# Mutating a minibinder against a DUF5678 protein

The binder covered a largely hydrophobic surface of a DUF5678 domain-containing protein from unclassified Candidatus Altiarchaeales. This surface spanned several helices, an exposed strand and the target's C-terminal tail, with charged residues along the way.

Target sequence: MESYLNIHEGALKDFREDVKYFIDHKDELTEKYPNNWVGIYHHRVVGVNKDLNTLIGDLAKHGISPGKAVVEYLSTKETIMIL

Starting binder, 69 residues: SIKLRFEAKDFTEDVMRRVVAELEKRLPGFRVEIPRPEKNPDGTWNVLFFAVRKSDGIPVNRIATVRLN

Modelled complex:
Amino acid sequence: MESYLNIHEGALKDFREDVKYFIDHKDELTEKYPNNWVGIYHHRVVGVNKDLNTLIGDLAKHGISPGKAVVEYLSTKETIMIL
Amino acid sequence: SIKLRFEAKDFTEDVMRRVVAELEKRLPGFRVEIPRPEKNPDGTWNVLFFAVRKSDGIPVNRIATVRLN
């Protein structure tokens, strides 16, 4: 029981830390990989591609469940939509 | 990433429904599942969600930033 709870807690922490990694490094990543999709897993860039579906496939091929990765687009044109 | 702004005083269920609707408009071929709002110290909100590919159900984790006026 304790190991299962520890695994759940660790997985949630890893996921939130990958979100933080993306937010904290977004400008740097956009400069390095402009107008690409990026996959972040365990505080590292694990894939970059101009096509989202190709990136998703690449993550799976390398043993990374796409649902565990943060996947985002690095746009050089940031637009805030007011609703 | 997706940045949205709404005329609202608080992040309510109604705001979330509108955020989800807008996200789905911008993500053809994907549906939004399990959206989770998190407030930032600067008063903006991050909405963490699964973008689930409609063709096969494969999810990815994505983030939108929402500002309320």

All structures and outcomes here were computed, and no affinity was measured.

At the start, the binder's first strand paired with target M81 and L83, while its fourth ran along target P66 to E72. Each variant was built on the current lead, the best design so far, and compared with it. All mutations were in the binder.

## 1. R18Y and V60R

With R18Y and V60R, the binder was predicted to grip the target far worse. No reliable pose emerged. R18, in the helix, had only grazed target L83, but V60, in the fourth strand, had nestled against target I56, P66 and V71. A long, charged arginine probably suited that hydrophobic patch poorly, though neither mutation was tested alone.

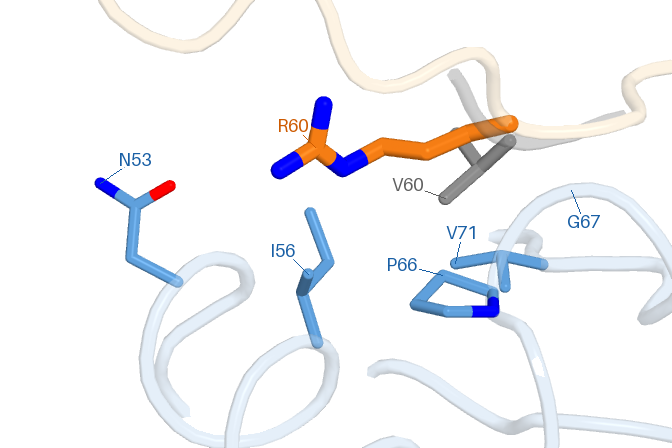
V60R overlaid on the earlier pose near target I56, P66 and V71, with the old side chain gray, the new one orange and target residues blue. The close-ups each come from a single predicted structure, whose polar contacts are dashed; the text goes by what most predictions agree on, which may be fewer bonds.

## 2. R26Q and P35V

The R26Q and P35V variant was computed to be highly beneficial and became the lead. In the helix, R26 had rested on target M81, which glutamine only brushed. In the second strand, P35 had lacked a steady contact, whereas valine reached target I7. Binder F50 also gained packing on target F15. Valine suits strands better than proline and adds hydrophobic surface, which may have helped, but credit belonged to the pair.

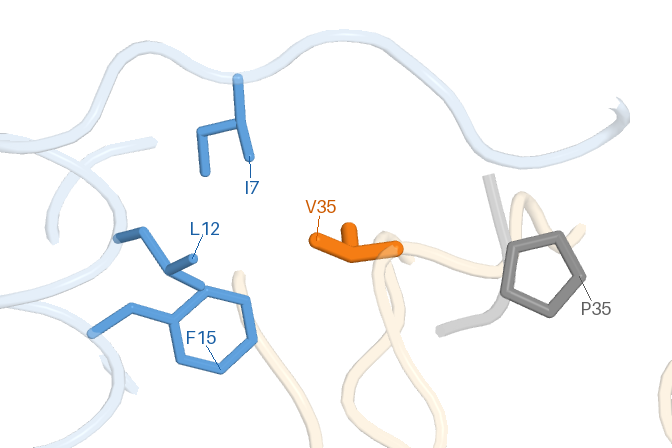
P35V beside target I7, L12 and F15.

## 3. I34N, S55A and R62M

Together, I34N, S55A and R62M strongly disfavored predicted binding. The pose shifted. Second-strand residue 34 lost faint contacts with target Y4 and L5, and loop residue 55 stayed uninvolved. In the fourth strand, R62 had lain against target W37 and formed a salt bridge with target E72. Methionine still met W37 but could not pair with the acid, a plausible source of the loss.

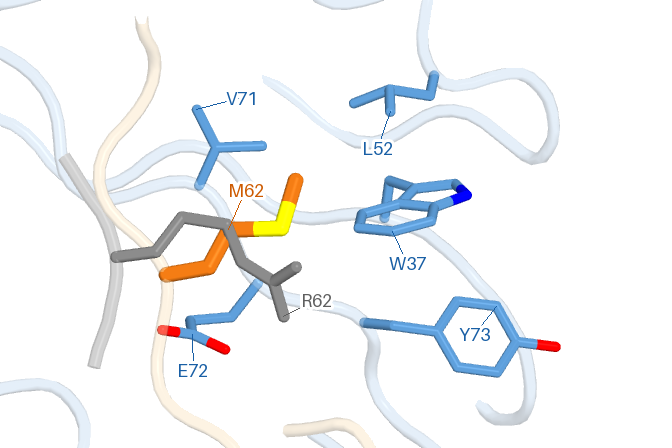
R62M among target W37, L52, V71 and E72.

## 4. E13Q, R18N and R36Q

The E13Q, R18N and R36Q variant was expected to bind about as tightly as the lead, which was retained. Helix residues 13 and 18 made little or no contact before or after. Second-strand R36 had sat near target R16, a like charge. Glutamine removed that potential repulsion but only skimmed target L12 and R16.

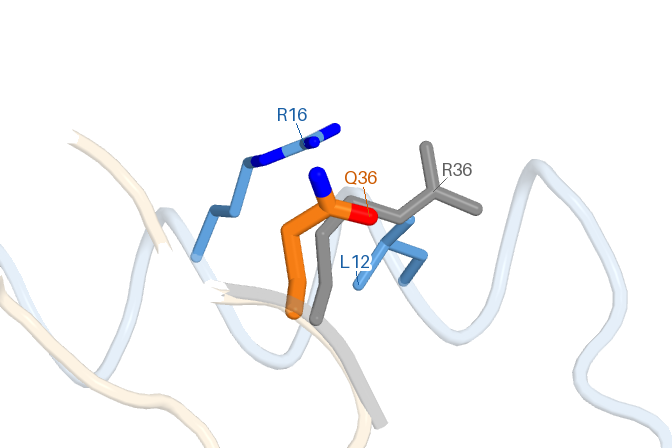
R36Q near target L12 and R16.

## 5. F50R and I63V

Placed in the lead, F50R and I63V shifted predicted binding favorably, and both were carried forward. Third-strand F50 had leaned on target L5 and F15, while arginine made no lasting contact. In the fourth strand, V63 preserved isoleucine's contacts with target V19 and E72 and added target F22. The smaller side chain may have seated better, but the contacts did not readily explain a gain that came despite losing aromatic packing.

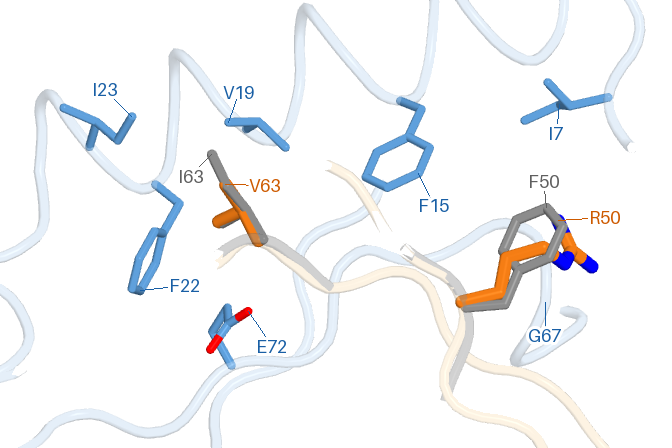
I63V and F50R with target F15, V19, F22 and E72.

## 6. F30M and L68A

With F30M and L68A, the modelled grip weakened. Second-strand F30 had covered target L52 and I56, whereas methionine scarcely reached L52. Shortening fourth-strand L68 removed its contact with target L83. Both changes gave up hydrophobic packing, and new contacts elsewhere, including with target Y4 and I80, apparently did not compensate.

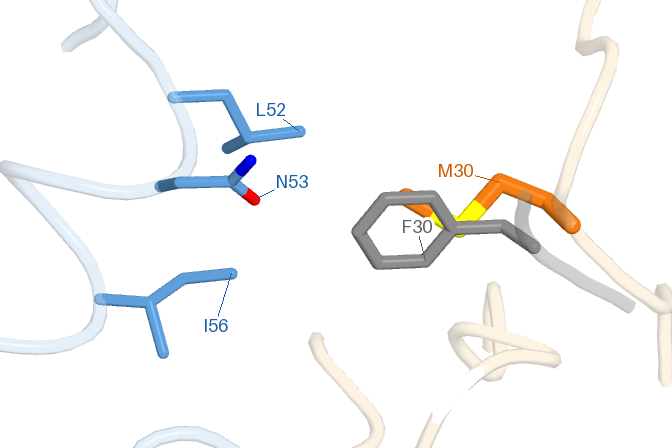
F30M beside target L52, N53 and I56.

## 7. L48I and R67N

The computed verdict on L48I with R67N was strongly detrimental. In the third strand, isoleucine retained leucine's contacts with target F15 and R16 and added target V19. In the fourth, R67 had made backbone hydrogen bonds with target M81 and L83, which vanished with asparagine. Disrupted strand pairing was a possible cause, as was a poor fit for isoleucine's earlier branch point.

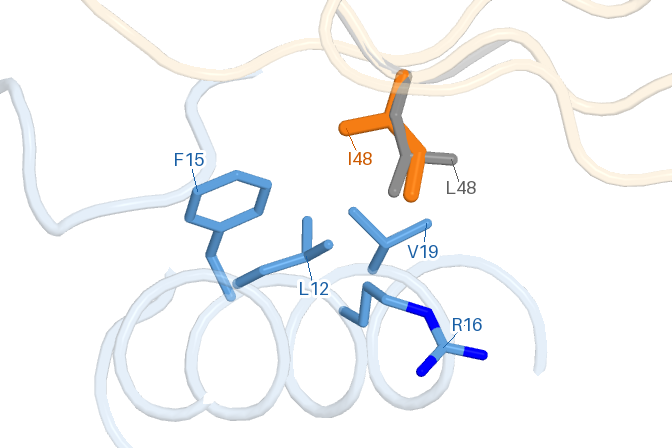
L48I facing target F15, R16 and V19.

## 8. D10E, F11L and R36E

D10E, F11L and R36E together favored predicted binding and made a new lead. Loop residues 10 and 11 had no stable target contact in either form. In the second strand, E36 replaced arginine's like-charge approach to target R16 with a salt bridge and also packed against target L12. Since the variant with neutral Q36 had changed little, attraction may have mattered more than relief of repulsion, although the loop mutations could have contributed.

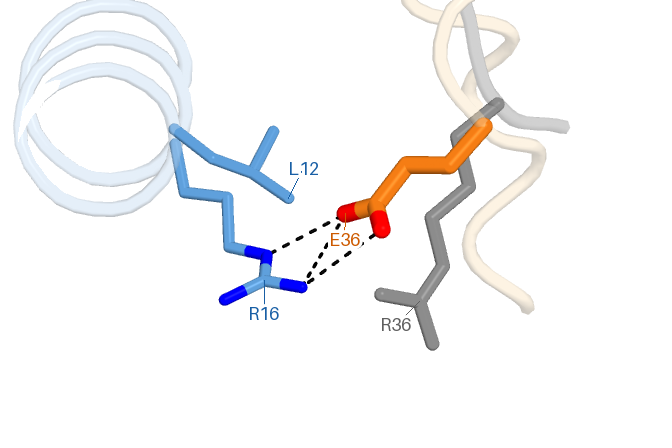
R36E near target L12 and R16.

## 9. E7T and N61A

The E7T and N61A variant was predicted to bind far less tightly than the lead. First-strand residue 7 kept its backbone bond to target L83. Fourth-strand N61 had touched target F15, A69 and V70, hydrogen-bonded through its side chain to the target G67 backbone, and paired with target A69 and V71. Alanine retained only the F15 and V71 contacts, suggesting that asparagine's amide helped anchor this strand.

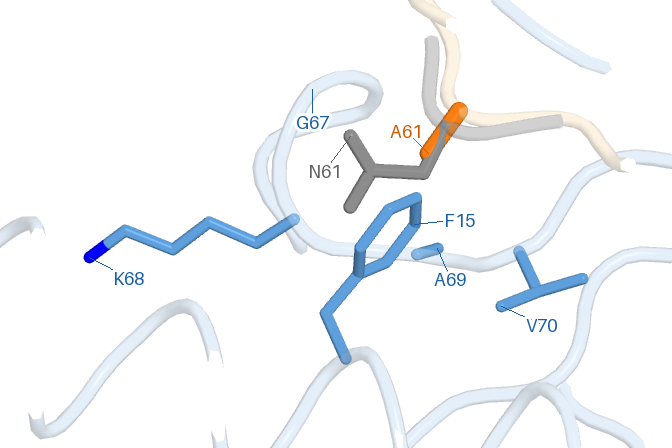
N61A beside target F15, G67, A69 and V70.

## 10. K3N, E7D and E38V

Introducing K3N, E7D and E38V left predicted binding about where it was, so the lead stood. In the first strand, residue 3 traded a salt bridge with target E78 for a hydrogen bond and shed its like-charge approach to target K26. Both it and residue 7 kept their backbone pairing. Second-strand residue 38 lost its salt bridge with target R16, perhaps tolerably because binder E36 offered another acid.

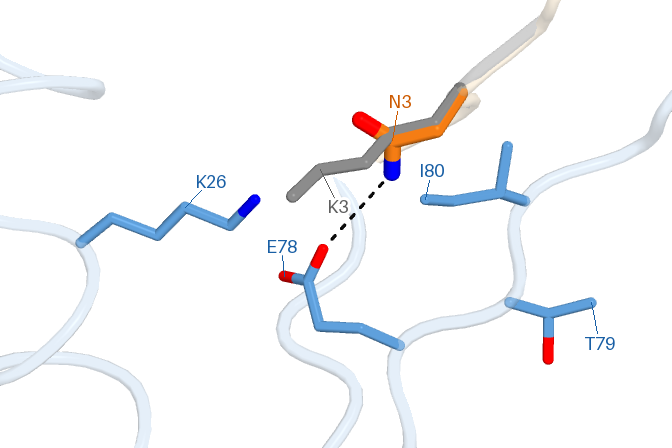
K3N near target K26, E78 and I80.

## 11. K3R, L48I and V60I

With K3R, L48I and V60I, the binder was expected to hold the target much more weakly. R3 preserved lysine's salt bridge with target E78. I48 kept target F15 and V19 but lost R16, while I60 exchanged target P66 for L52. Even these conservative hydrophobic swaps may have disturbed a close fit. L48I had now appeared in two much poorer variants, though never alone.

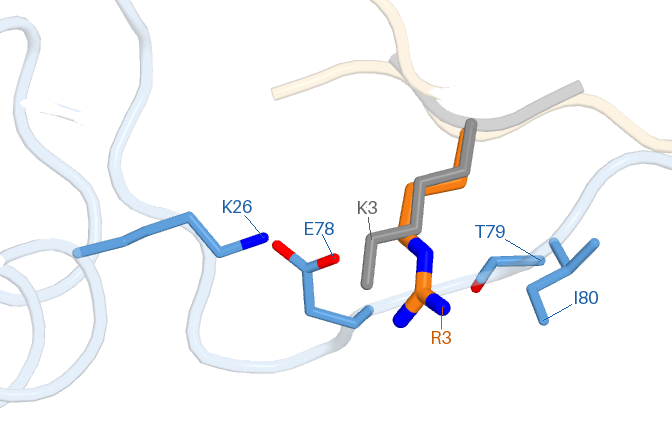
K3R near target K26, E78 and I80.

## 12. I58L and V60F

Modelling judged the I58L and V60F variant detrimental. In the fourth strand, L58 maintained isoleucine's contact with target P66 and added target I56. F60, like I60 before it, reached target L52 and let go of P66. Neighboring binder residues 61 and 63 also lost some packing, so the bulky ring may have unsettled the strand.

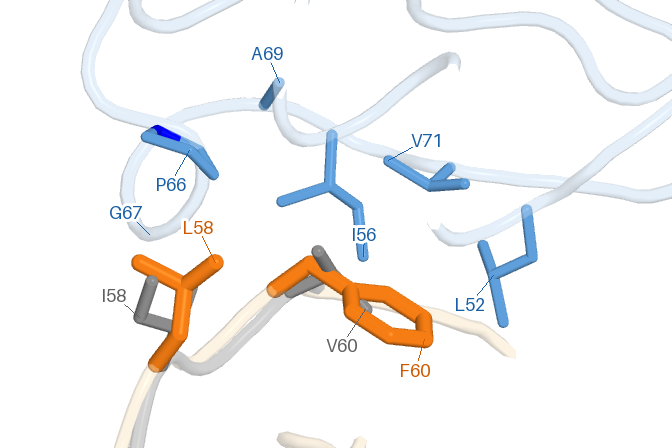
V60F and I58L among target L52, I56, P66 and V71.

## 13. N61Q and R62F

N61Q and R62F, side by side in the fourth strand, sharply disfavored modelled binding. The longer glutamine hydrogen-bonded to the backbone of target K68 and A69 instead of G67, and backbone pairing with A69 disappeared. F62 stayed on target W37 but, like methionine, swapped the E72 salt bridge for packing on target L52 and V71. Amide reach and positive charge might both have mattered.

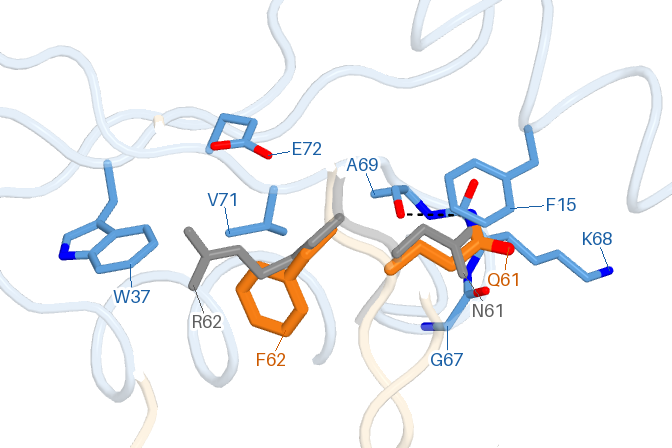
N61Q and R62F with target W37, G67, K68, A69 and E72.

## 14. L4A, E7W and F30L

The L4A, E7W and F30L variant was predicted to bind far more weakly than the lead. It had no dependable pose, so its contacts could not explain the result. Previously, first-strand L4 had rested on target M81, E7 had paired with target L83, and second-strand F30 had met target L52. Shrinking two hydrophobic residues while adding a bulky tryptophan might have disturbed the interface or the binder's fold.

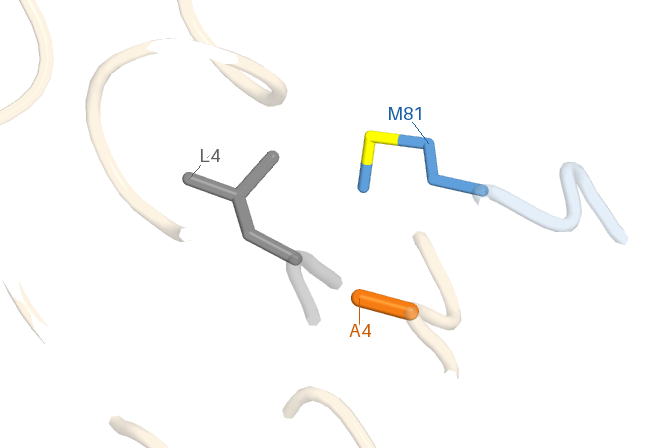
L4A beside target M81.

## 15. V60E and R62W

Added to the lead, V60E and R62W shifted predicted binding very unfavorably. The binder's placement was again uncertain. Glutamate put a charge where valine had met target I56, P66 and V71, and tryptophan removed the positive partner of target E72. Either chemical mismatch could have been responsible.

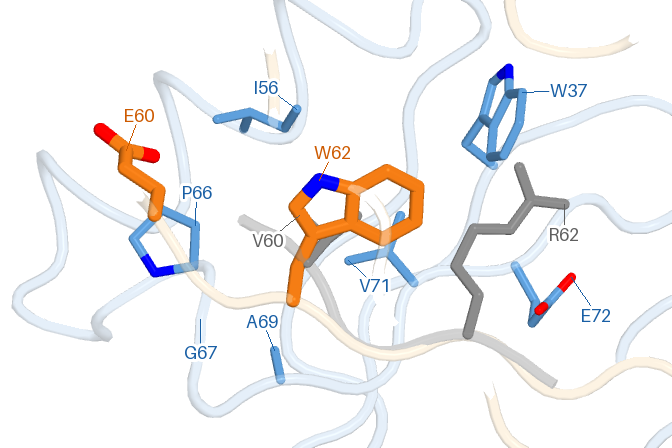
R62W and V60E overlaid on the earlier pose near target W37, I56, P66, V71 and E72.

## 16. E38R and P59A

With E38R and P59A, the computed grip was about the same, and neither was adopted. Residue 38 still touched target R16, but its salt bridge became a like-charge pairing, reinforcing the inference that this acid was dispensable. Fourth-strand A59 lost proline's packing on target G67 yet kept the backbone hydrogen bond, which may have been the more useful contact.

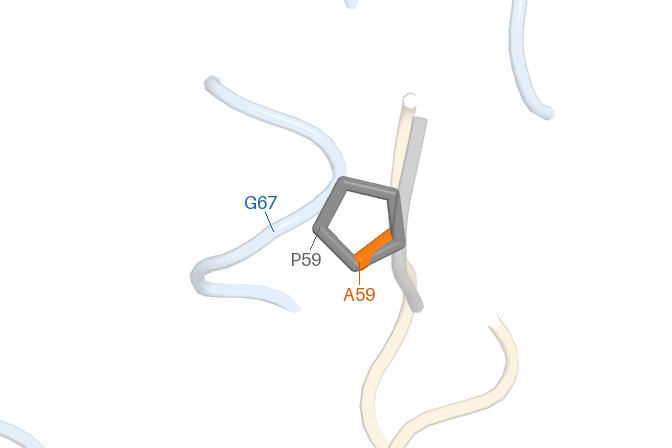
P59A beside target G67.

## 17. V60A and N61G

The V60A and N61G variant was computed to be severely detrimental. A60 still touched target I56 and V71 but lost P66. G61 made backbone bonds but supplied neither asparagine's packing nor its side-chain hydrogen bond. The pose moved, and the binder's N-terminal residues changed backbone partners. These two side chains probably helped position the whole binder.

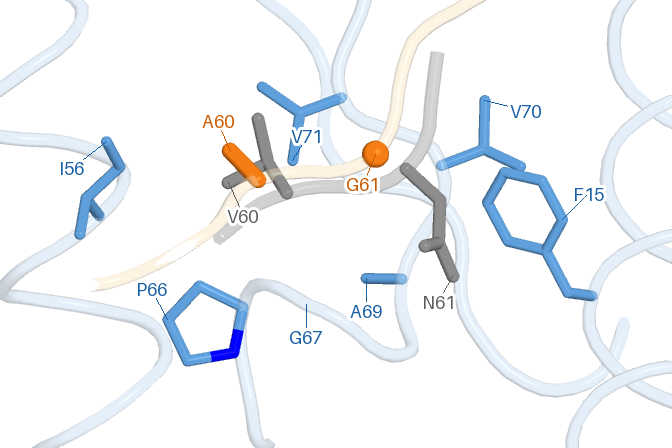
N61G and V60A with target F15, I56, P66, G67 and V71.

## 18. Q26R, V35P and V63I

Q26R, V35P and V63I, all returns to starting residues, strongly disfavored predicted binding. R26 only brushed target T79 and M81, and I63 made the same contacts as valine. P35 lost the packing that valine had by then made on target F15, and neighboring binder E36 lost its salt bridge with target R16. Proline may therefore have misaligned the second strand, though its effect was not isolated.

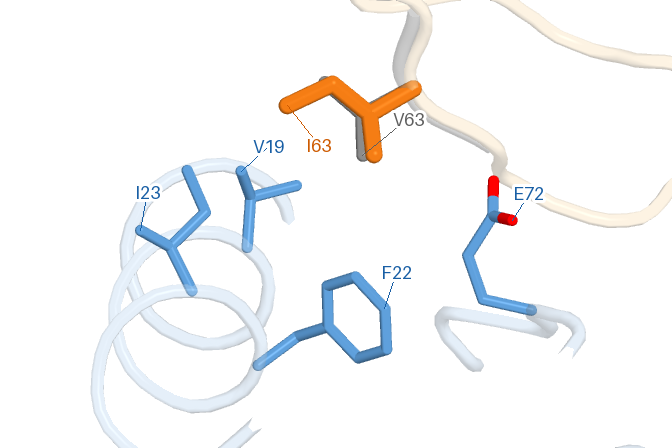
V63I among target V19, F22, I23 and E72.

## The final design and the target's preferences

The best design was variant 8, carrying D10E, F11L, R26Q, P35V, R36E, F50R and I63V. It was predicted to bind far better than the start, with a confidently modelled interface.

Final binder: SIKLRFEAKELTEDVMRRVVAELEKQLPGFRVEIVEPEKNPDGTWNVLFRAVRKSDGIPVNRVATVRLN

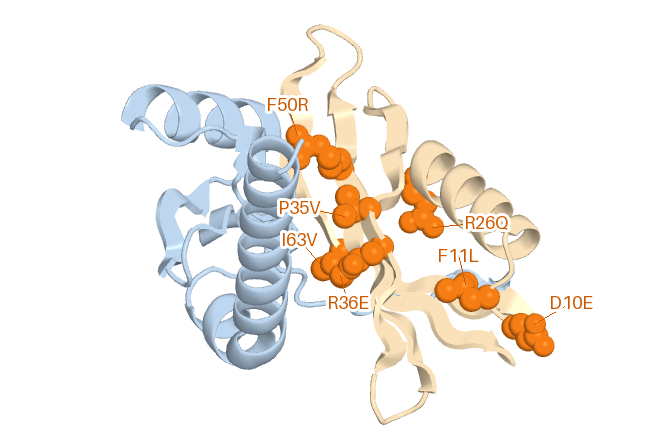
The final complex, with the target pale blue, the binder pale orange and side chains that differ from the start shown as orange spheres.

Mutations always came in groups, so preferences at single positions remain inferences. The predictions favor a compact valine at binder position 60 against target I56, P66 and V71, asparagine at 61 to bond to the target backbone, and arginine at 62 for target W37 and E72. Every variant that altered one of these fared worse.

Around that core, they favor binder V35 and L48 against target F15, V63 against target V19 and F22, F30 against target L52, and E36 opposite target R16. Backbone pairing with target M81 and L83 is worth preserving, while binder positions 3, 38 and 59 appeared more forgiving. The predictions argue against charge or a change of size at 60, proline at 35, isoleucine at 48, and trading the polar contacts of 61 and 62 for hydrophobic ones.